User: The target is ubiquitin-conjugating enzyme E2 2: MAASVASKRLFQEYKSLLTNPPDGITAGPVNEDDLFVWEALIQGPEGTPFEGGIFPAELKFPKDYPLNPPKMKFLGEIWHPNVYTNGEVCISILHPPGDDPNHYESASERWSPIQSVEKILISVMSMLAEPNDESPANVEAAKMWRERRPEFEKRVRQGVRRSLGL

The starting design is a 79-residue minibinder: SRIREVYRLLLQARFELRFVLMIFKEEGRTPETREEARRDVEEIYNRMVEEVRESTSPEVAEVLVRRLRPLRDYVMERI

Predicted starting complex, target first:
């Protein structure tokens, strides 16, 4: 059998990320024998409470990639409105395309096959800098971010120190 | 810092070195492609060692080079 569409696309994205890595992002397959499971290392954006932090994550790709997006999960601790307590990332680019009664939007906000791992990871960095509290994955973190911002930032900075073993 | 840079350098090295294995498997395992793969691994390894030595203190560089070697060896054993 020939290589799948998904594996060919993931191979090309891997090559692209090695050649032109975005600032603050390092990503690739966990194992050279399985292109469908990746790890990423995302640096906390400067000027945010995440600054100085290093955030490992896993991406698991569906067999019909790029028709559907991967699932992305932070592996270590992270306190963020758009990250479930189990680490799963909840942002629009990671939502499968489909019929939405309120499809008032923007195709660029949801997954489409022209998106990429690079665009996912850049969107995650933007998410770290600018949480979206309209549909939070972590209600407690969203409430703290909205109503007790200094407490939110202190908790995030404590998590950063733990992520570095300090 | 230095902790972030260590993690970044080691992860990048792993990805670059293991990408060579993927190319080798895809092109077919011939004496010619095997030699090319081994050369590519050496070039990547030597560049990463040089980058480490230029970007960190000599003490830290020695530790990082020791960690880079198993990454190189893993790939070489499979070529």
């Amino acid at each position: 059998m020939a290589a799948s569409v998904a594996s060919k696309r993931l191979f090309q994205e891997y090559k692209s990320l090695l050649t032109n890595p975005p600032d603050g992002i390092t990503a690739g397959p966990v194992n050279e024998d399985d292109l469908f499971v990746w790890e990423a290392l995302i640096q906390g954006p400067e000027g945010t409470p995440f600054e100085g932090g290093i955030f490992p994550a896993e991406l698991k790709f569906p067999k019909d990639y790029p028709l559907n997006p991967p699932k992305m999960k932070f592996l270590g601790e992270i306190w963020h409105p758009n990250v479930y307590t189990n680490g799963e990332v909840c942002i629009s680019i990671l939502h499968p395309p489909g019929d939405d009664p309120n499809h008032y939007e923007s195709a660029s906000e949801r997954w489409s096959p022209i998106q990429s791992v690079e665009k996912i990871l850049i969107s995650v960095m933007s998410m770290l800098a600018e949480p979206n509290d309209e549909s939070p994955a972590n209600v407690e973190a969203a409430k703290m971010w909205r109503e007790r911002r200094p407490e939110f930032e202190k908790r995030v900075r404590q998590g950063v120190r733990r992520s570095l073993g300090l | 810092s230095r902790i972030r840079e260590v993690y970044r350098l080691l992860l990048q090295a792993r990805f670059e070195l293991r990408f060579v294995l993927m190319i080798f498997k895809e092109e077919g395992r011939t004496p010619e492609t095997r030699e090319e793969a081994r050369r590519d691994v050496e070039e990547i390894y030597n560049r990463m060692v040089e980058e480490v030595r230029e970007s960190t203190s000599p003490e830290v560089a020695e530790v990082l080079v020791r960690r880079l070697r198993p990454l190189r060896d893993y790939v070489m054993e499979r070529i």

Where do they meet?

Expert: Binder helix 1 lies across the target's strands, from I54 past T26 and E39, reaching a helix bearing F11 and Y14 and an acidic loop bearing E32 and D33. All structures and binding changes here are computed, not measured.

User: What does the binder mutation L11V do?

Expert: In helix 1, L11 rests against target T26, E39 and L41. The mutant ranks lower than the start. Valine loses the E39 contact, probably because it is too short.

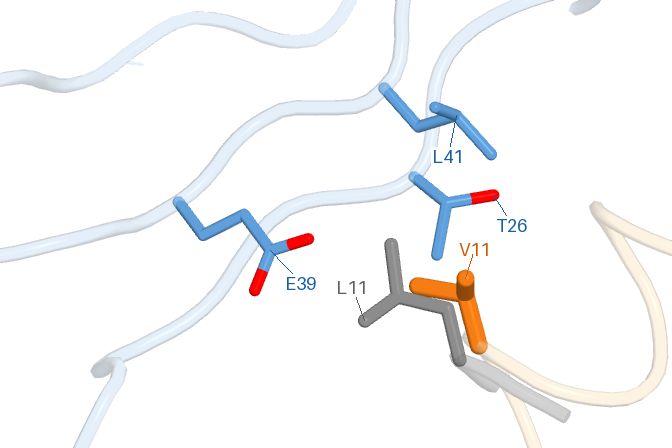
L11V, with the old side chain gray, the new one orange, and target T26, E39 and L41 blue. In every panel, a dashed line is a polar contact in that particular model; some don't hold up in repeat predictions, and the text doesn't count them.

User: And F15L?

Expert: F15 covers target Y14, T26, A27, G28 and E39, and its backbone hydrogen-bonds to Y14. This is a predicted gain and becomes the running best. Leucine keeps Y14, A27 and G28, while binder F19 adds a backbone hydrogen bond to Y14. A smaller side chain may let the helix settle closer.

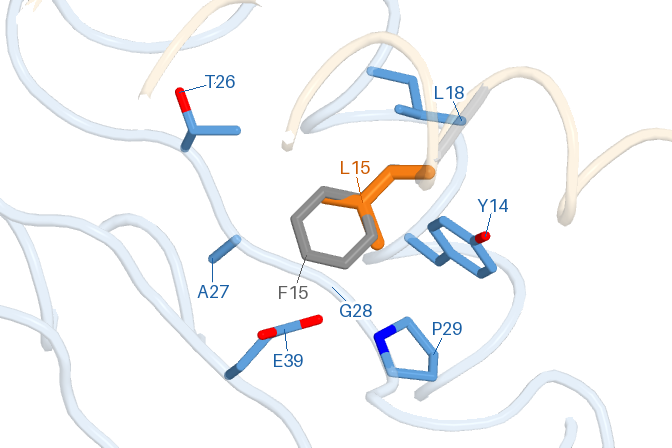
F15L beside target Y14, A27 and G28.

User: With L15 kept, what about R4H, E5I, L11V and Q12L together?

Expert: R4 touches target Q43, G52 and I54, and L11 has its original contacts. Q12 grazes target L18 and T26, while E5 has no lasting partner. The mutant ranks far lower. Binder L12 meets T26, but H4 keeps only I54, V11 keeps only L41, and F19 loses its hydrogen bond. Thinner packing is a plausible cause, though the blame cannot be apportioned.

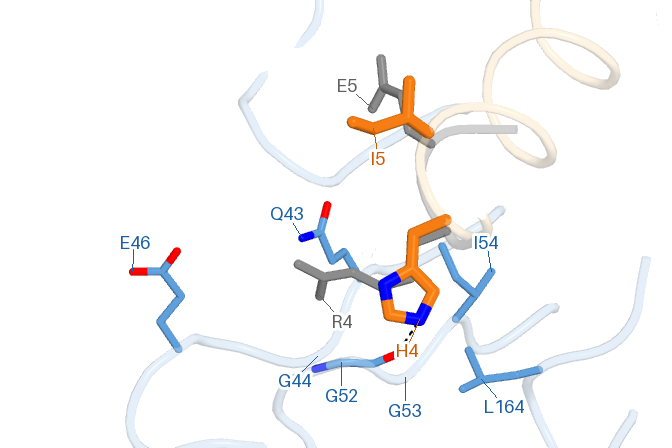
R4H and E5I near target Q43, G52 and I54.

User: How does R14L fare?

Expert: R14 forms a salt bridge with target E39 and hydrogen-bonds to the V30 backbone. The predicted loss is large. Leucine can make neither interaction, which likely explains it, and binder R18 also shifts away from target E32.

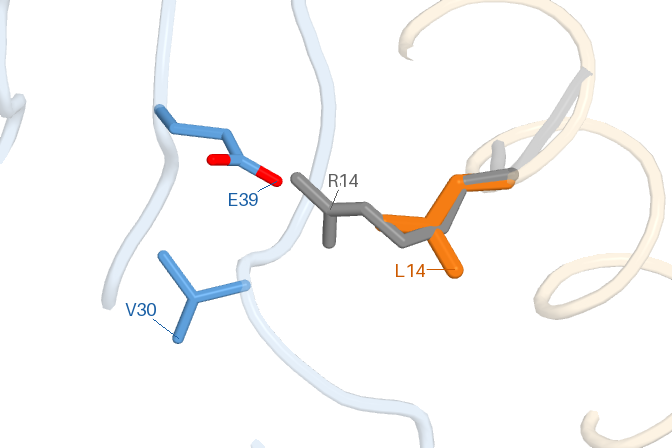
R14L with target V30 and E39.

User: And E16T?

Expert: E16 only brushes target L18. The mutant is predicted to bind much more weakly. Threonine brushes the same residue and binder Q12 gains target T26, so the contacts do not explain the drop.

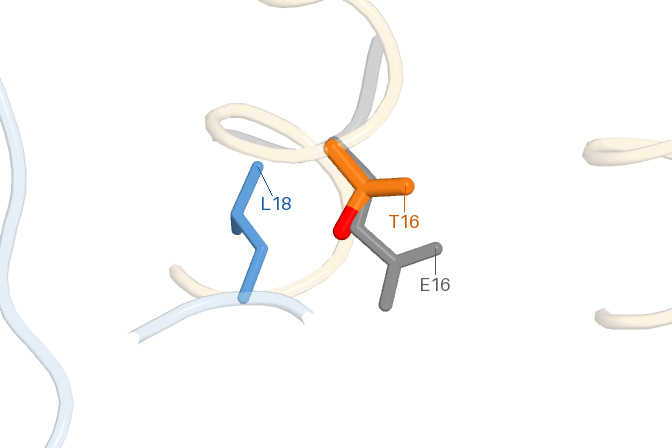
E16T beside target L18.

User: What about E26M?

Expert: E26, late in helix 1, makes no consistent target contact. This mutant ranks higher and becomes the running best. Methionine reaches target F11, probably extending the hydrophobic interface by laying a flexible, nonpolar chain against the ring.

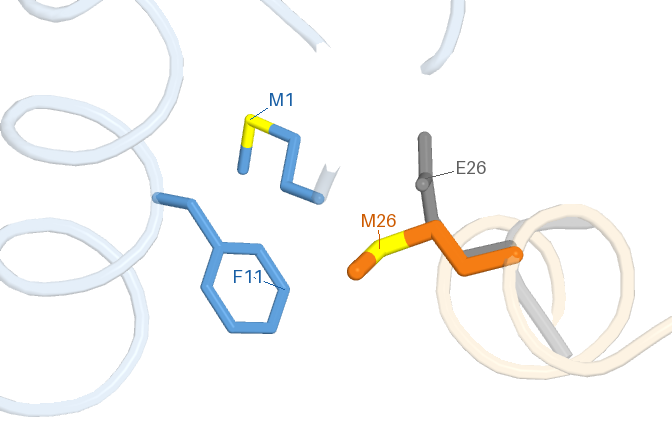
E26M near target M1 and F11.

User: Carrying L15 and M26 forward, what does K25R do?

Expert: K25 makes salt bridges with target E32 and D33. The ranking hardly moves, so lysine stays. Arginine pairs only with D33, suggesting that the E32 bridge adds little.

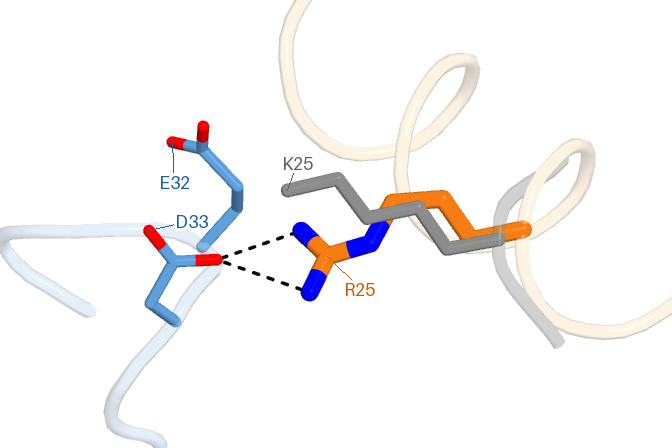
K25R with target E32 and D33.

User: And L15Y, R18Y, M22L and I23L combined?

Expert: L15 sits on target Y14 and A27 through P29, and R18 pairs with E32. M22 nestles among target F11, Y14, E32 and L35, while I23 touches F11. The result is a large predicted loss. Binder Y15 hydrogen-bonds to E39 but stops packing against Y14, Y18 lies on N31 and E32 without a salt bridge, L22 loses E32, and L23 keeps F11. Binder L11 and R14 lose contacts too. Tyrosine's bulk may displace the helix, but no mutation is isolated here.

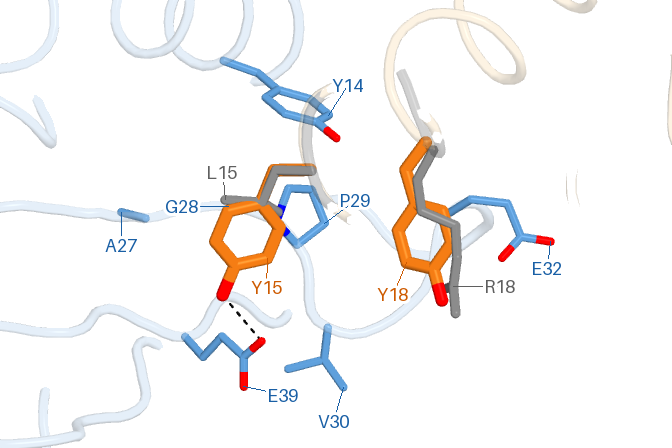
L15Y and R18Y near target Y14, E32 and E39.

User: What happens with M48K?

Expert: M48, in helix 2, has no stable contact with the target. The mutant ranks lower. Lysine has none either, but binder R8 gains contacts and R14 loses its bond to target V30. The new charge might disturb how the binder's helices fit together.

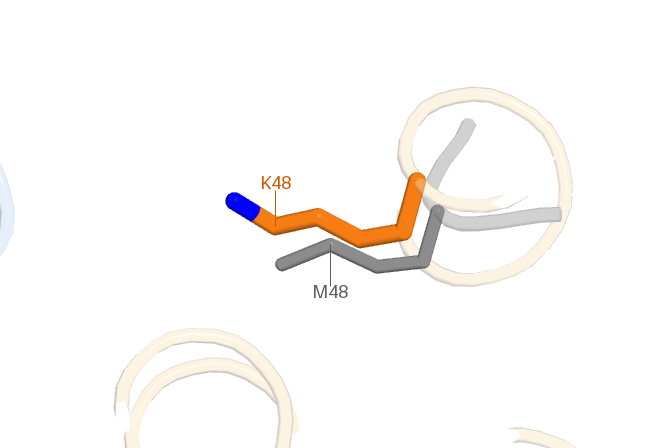
M48K, with no target residue close enough to show.

User: And R18I?

Expert: R18 leans on target E32 and forms a salt bridge with it. Predicted binding is about the same, and the running best stands. Isoleucine touches target N31 instead, and binder K25 also loses its E32 bridge, so these charge pairs seem dispensable.

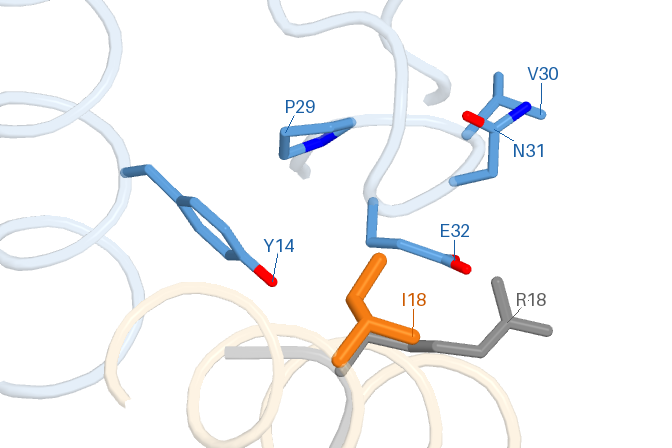
R18I beside target N31 and E32.

User: How about F19L?

Expert: F19 lies against F11, Y14, K15 and L18 on the target helix. The mutant is predicted to bind more weakly. Leucine retains those partners and the backbone hydrogen bond, so the contacts give no clear reason; perhaps the ring fills the space better.

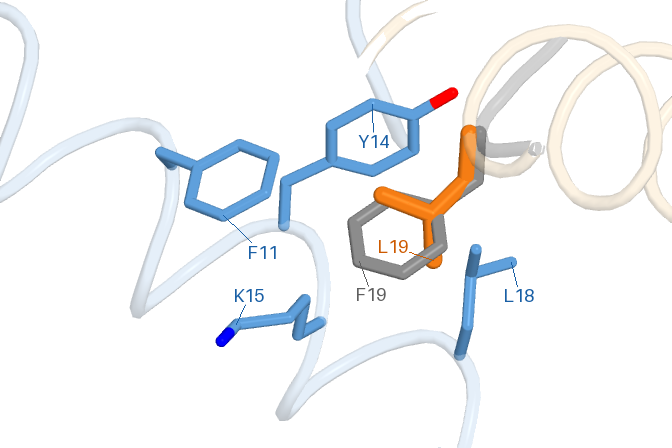
F19L among target F11, Y14, K15 and L18.

User: And K25Y?

Expert: K25 still pairs with target E32 and D33. The mutant ranks about level and is not kept. Tyrosine merely skims E32, which suggests that neither bridge contributes much, as is common for charges exposed to water.

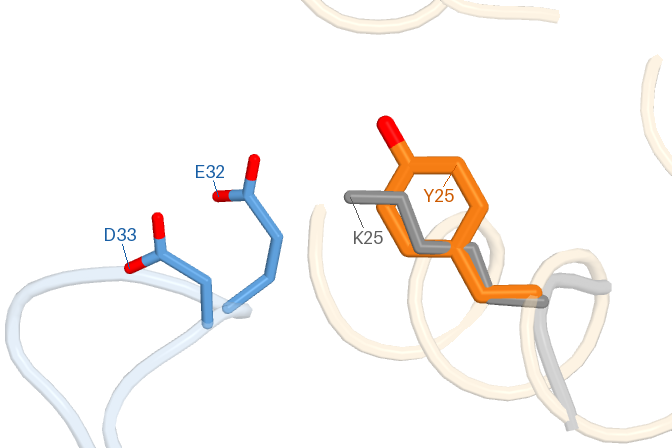
K25Y near target E32 and D33.

User: What about Y7R, R14K, R18I and L64A together?

Expert: Y7 touches target I54, R14 holds V30 and E39, and R18 pairs with E32. L64, in helix 3, has no regular target partner. The mutant is predicted to bind more tightly, and all four mutations enter the running best. R7 keeps I54 and hydrogen-bonds to the target's S163 backbone, K14 preserves both polar links, and I18 meets N31 and E32. Binder R4 also bonds to the target's G53 backbone, and M22 reaches P29. The added hydrogen bonds may help, but the credit belongs to the set.

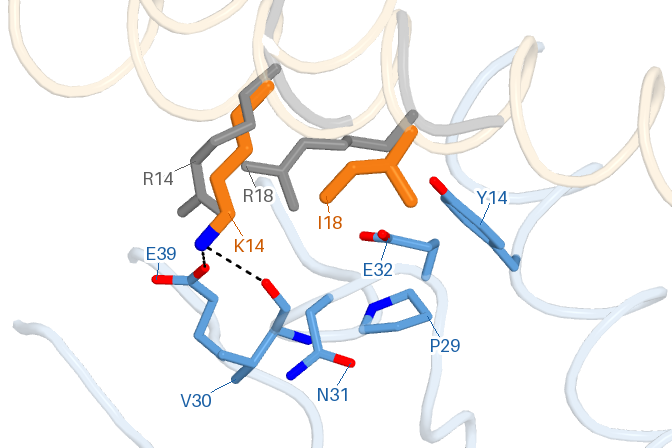
R18I and R14K with target V30, N31, E32 and E39.

User: From there, what do L10F, K14R, E16R and I23T do?

Expert: L10 lacks a steady partner, K14 holds target V30 and E39, E16 grazes L18, and I23 touches F11. Together the mutations give a predicted loss. F10 finds no partner, R14 keeps both links, and R16 bonds to the target's L18 backbone. However, T23 barely reaches F11 and binder R4 loses its G53 bond, either of which could contribute.

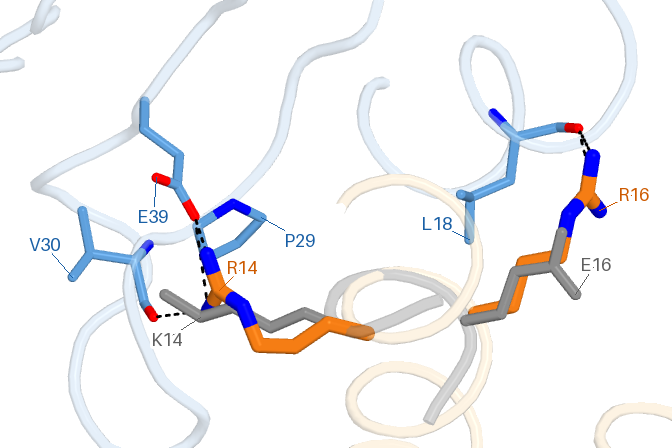
K14R and E16R near target L18, V30 and E39.

User: And P31D?

Expert: P31 sits in helix 2, off the interface. The prediction is essentially unchanged, so proline stays. Aspartate does not engage the target either, which is probably why.

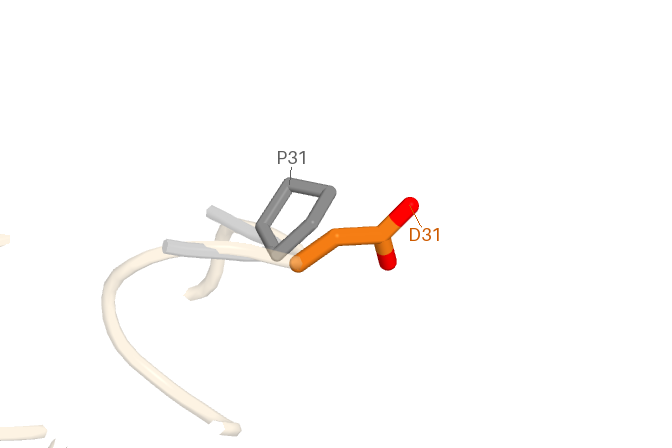
P31D, with no target residue near enough to draw.

User: What about I18L, F19L, L21M and M22Q?

Expert: I18 touches target N31 and E32, F19 lies on the target helix, and L21 meets E32. M22 contacts target F11, Y14, P29, E32 and L35. This mutant ranks far lower. Binder L19 and M21 keep their partners, but binder L18 loses E32 and I23 leaves F11. Q22 bonds to the E32 backbone while giving up Y14, P29 and L35. A polar amide probably suits that largely hydrophobic patch poorly, though F19L is also unfavorable alone.

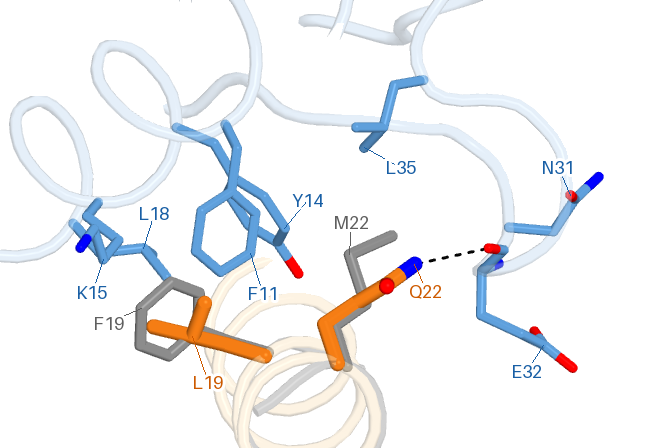
F19L and M22Q among target F11, Y14, E32 and L35.

User: And I23V?

Expert: I23 rests on target F11. There is no clear predicted change, and isoleucine stays. Valine scarcely reaches the ring, so this contact seems minor.

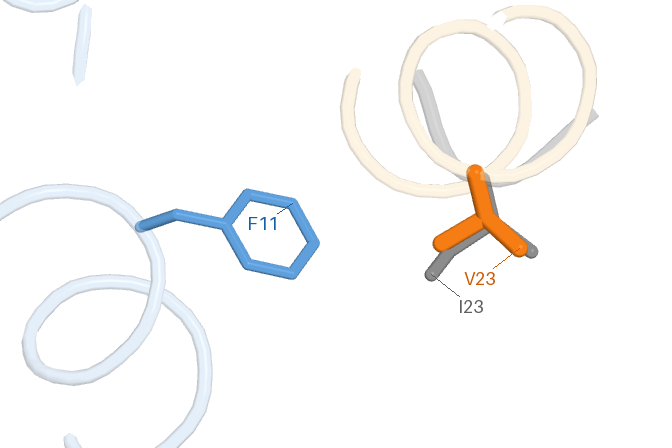
I23V beside target F11.

User: Which design is best overall?

Expert: The one carrying Y7R, R14K, F15L, R18I, E26M and L64A, which ranks far higher than the start and has a confidently predicted interface: SRIREVRRLLLQAKLELIFVLMIFKMEGRTPETREEARRDVEEIYNRMVEEVRESTSPEVAEVAVRRLRPLRDYVMERI

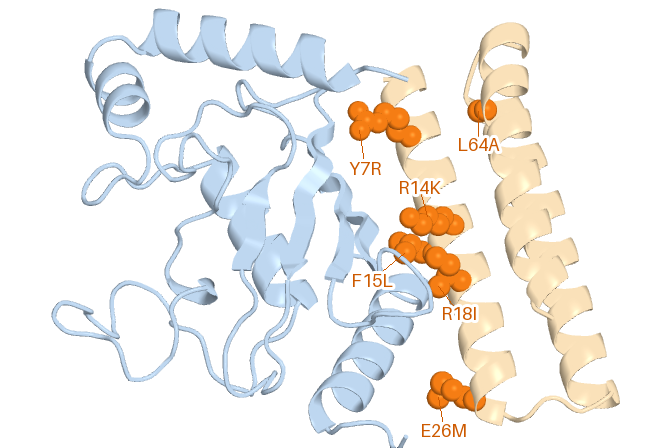
The final complex, with the target pale blue, the binder pale orange and the mutated side chains as orange spheres.

User: What does this target want from a binder?

Expert: The predictions favor a helix with a closely fitted hydrophobic face. Binder L11 and L15 cover the target's strands, with leucine preferred to phenylalanine at 15, while binder F19, M22 and M26 gather around target F11. Polar anchors accompany that face: lysine or arginine at 14 for target E39 and V30, and arginines at 4 and 7 for the target backbone near I54, though neither of those two is tested alone. Binder positions 18, 23, 25 and 31 tolerate the single substitutions tried.

The predictions disfavor shrinking binder L11 or F19, replacing the positive side chain at 14 with leucine and, less certainly, putting tyrosine at 15 or glutamine at 22. They also disfavor E16T and M48K, so a residue with little target contact is not automatically free to change.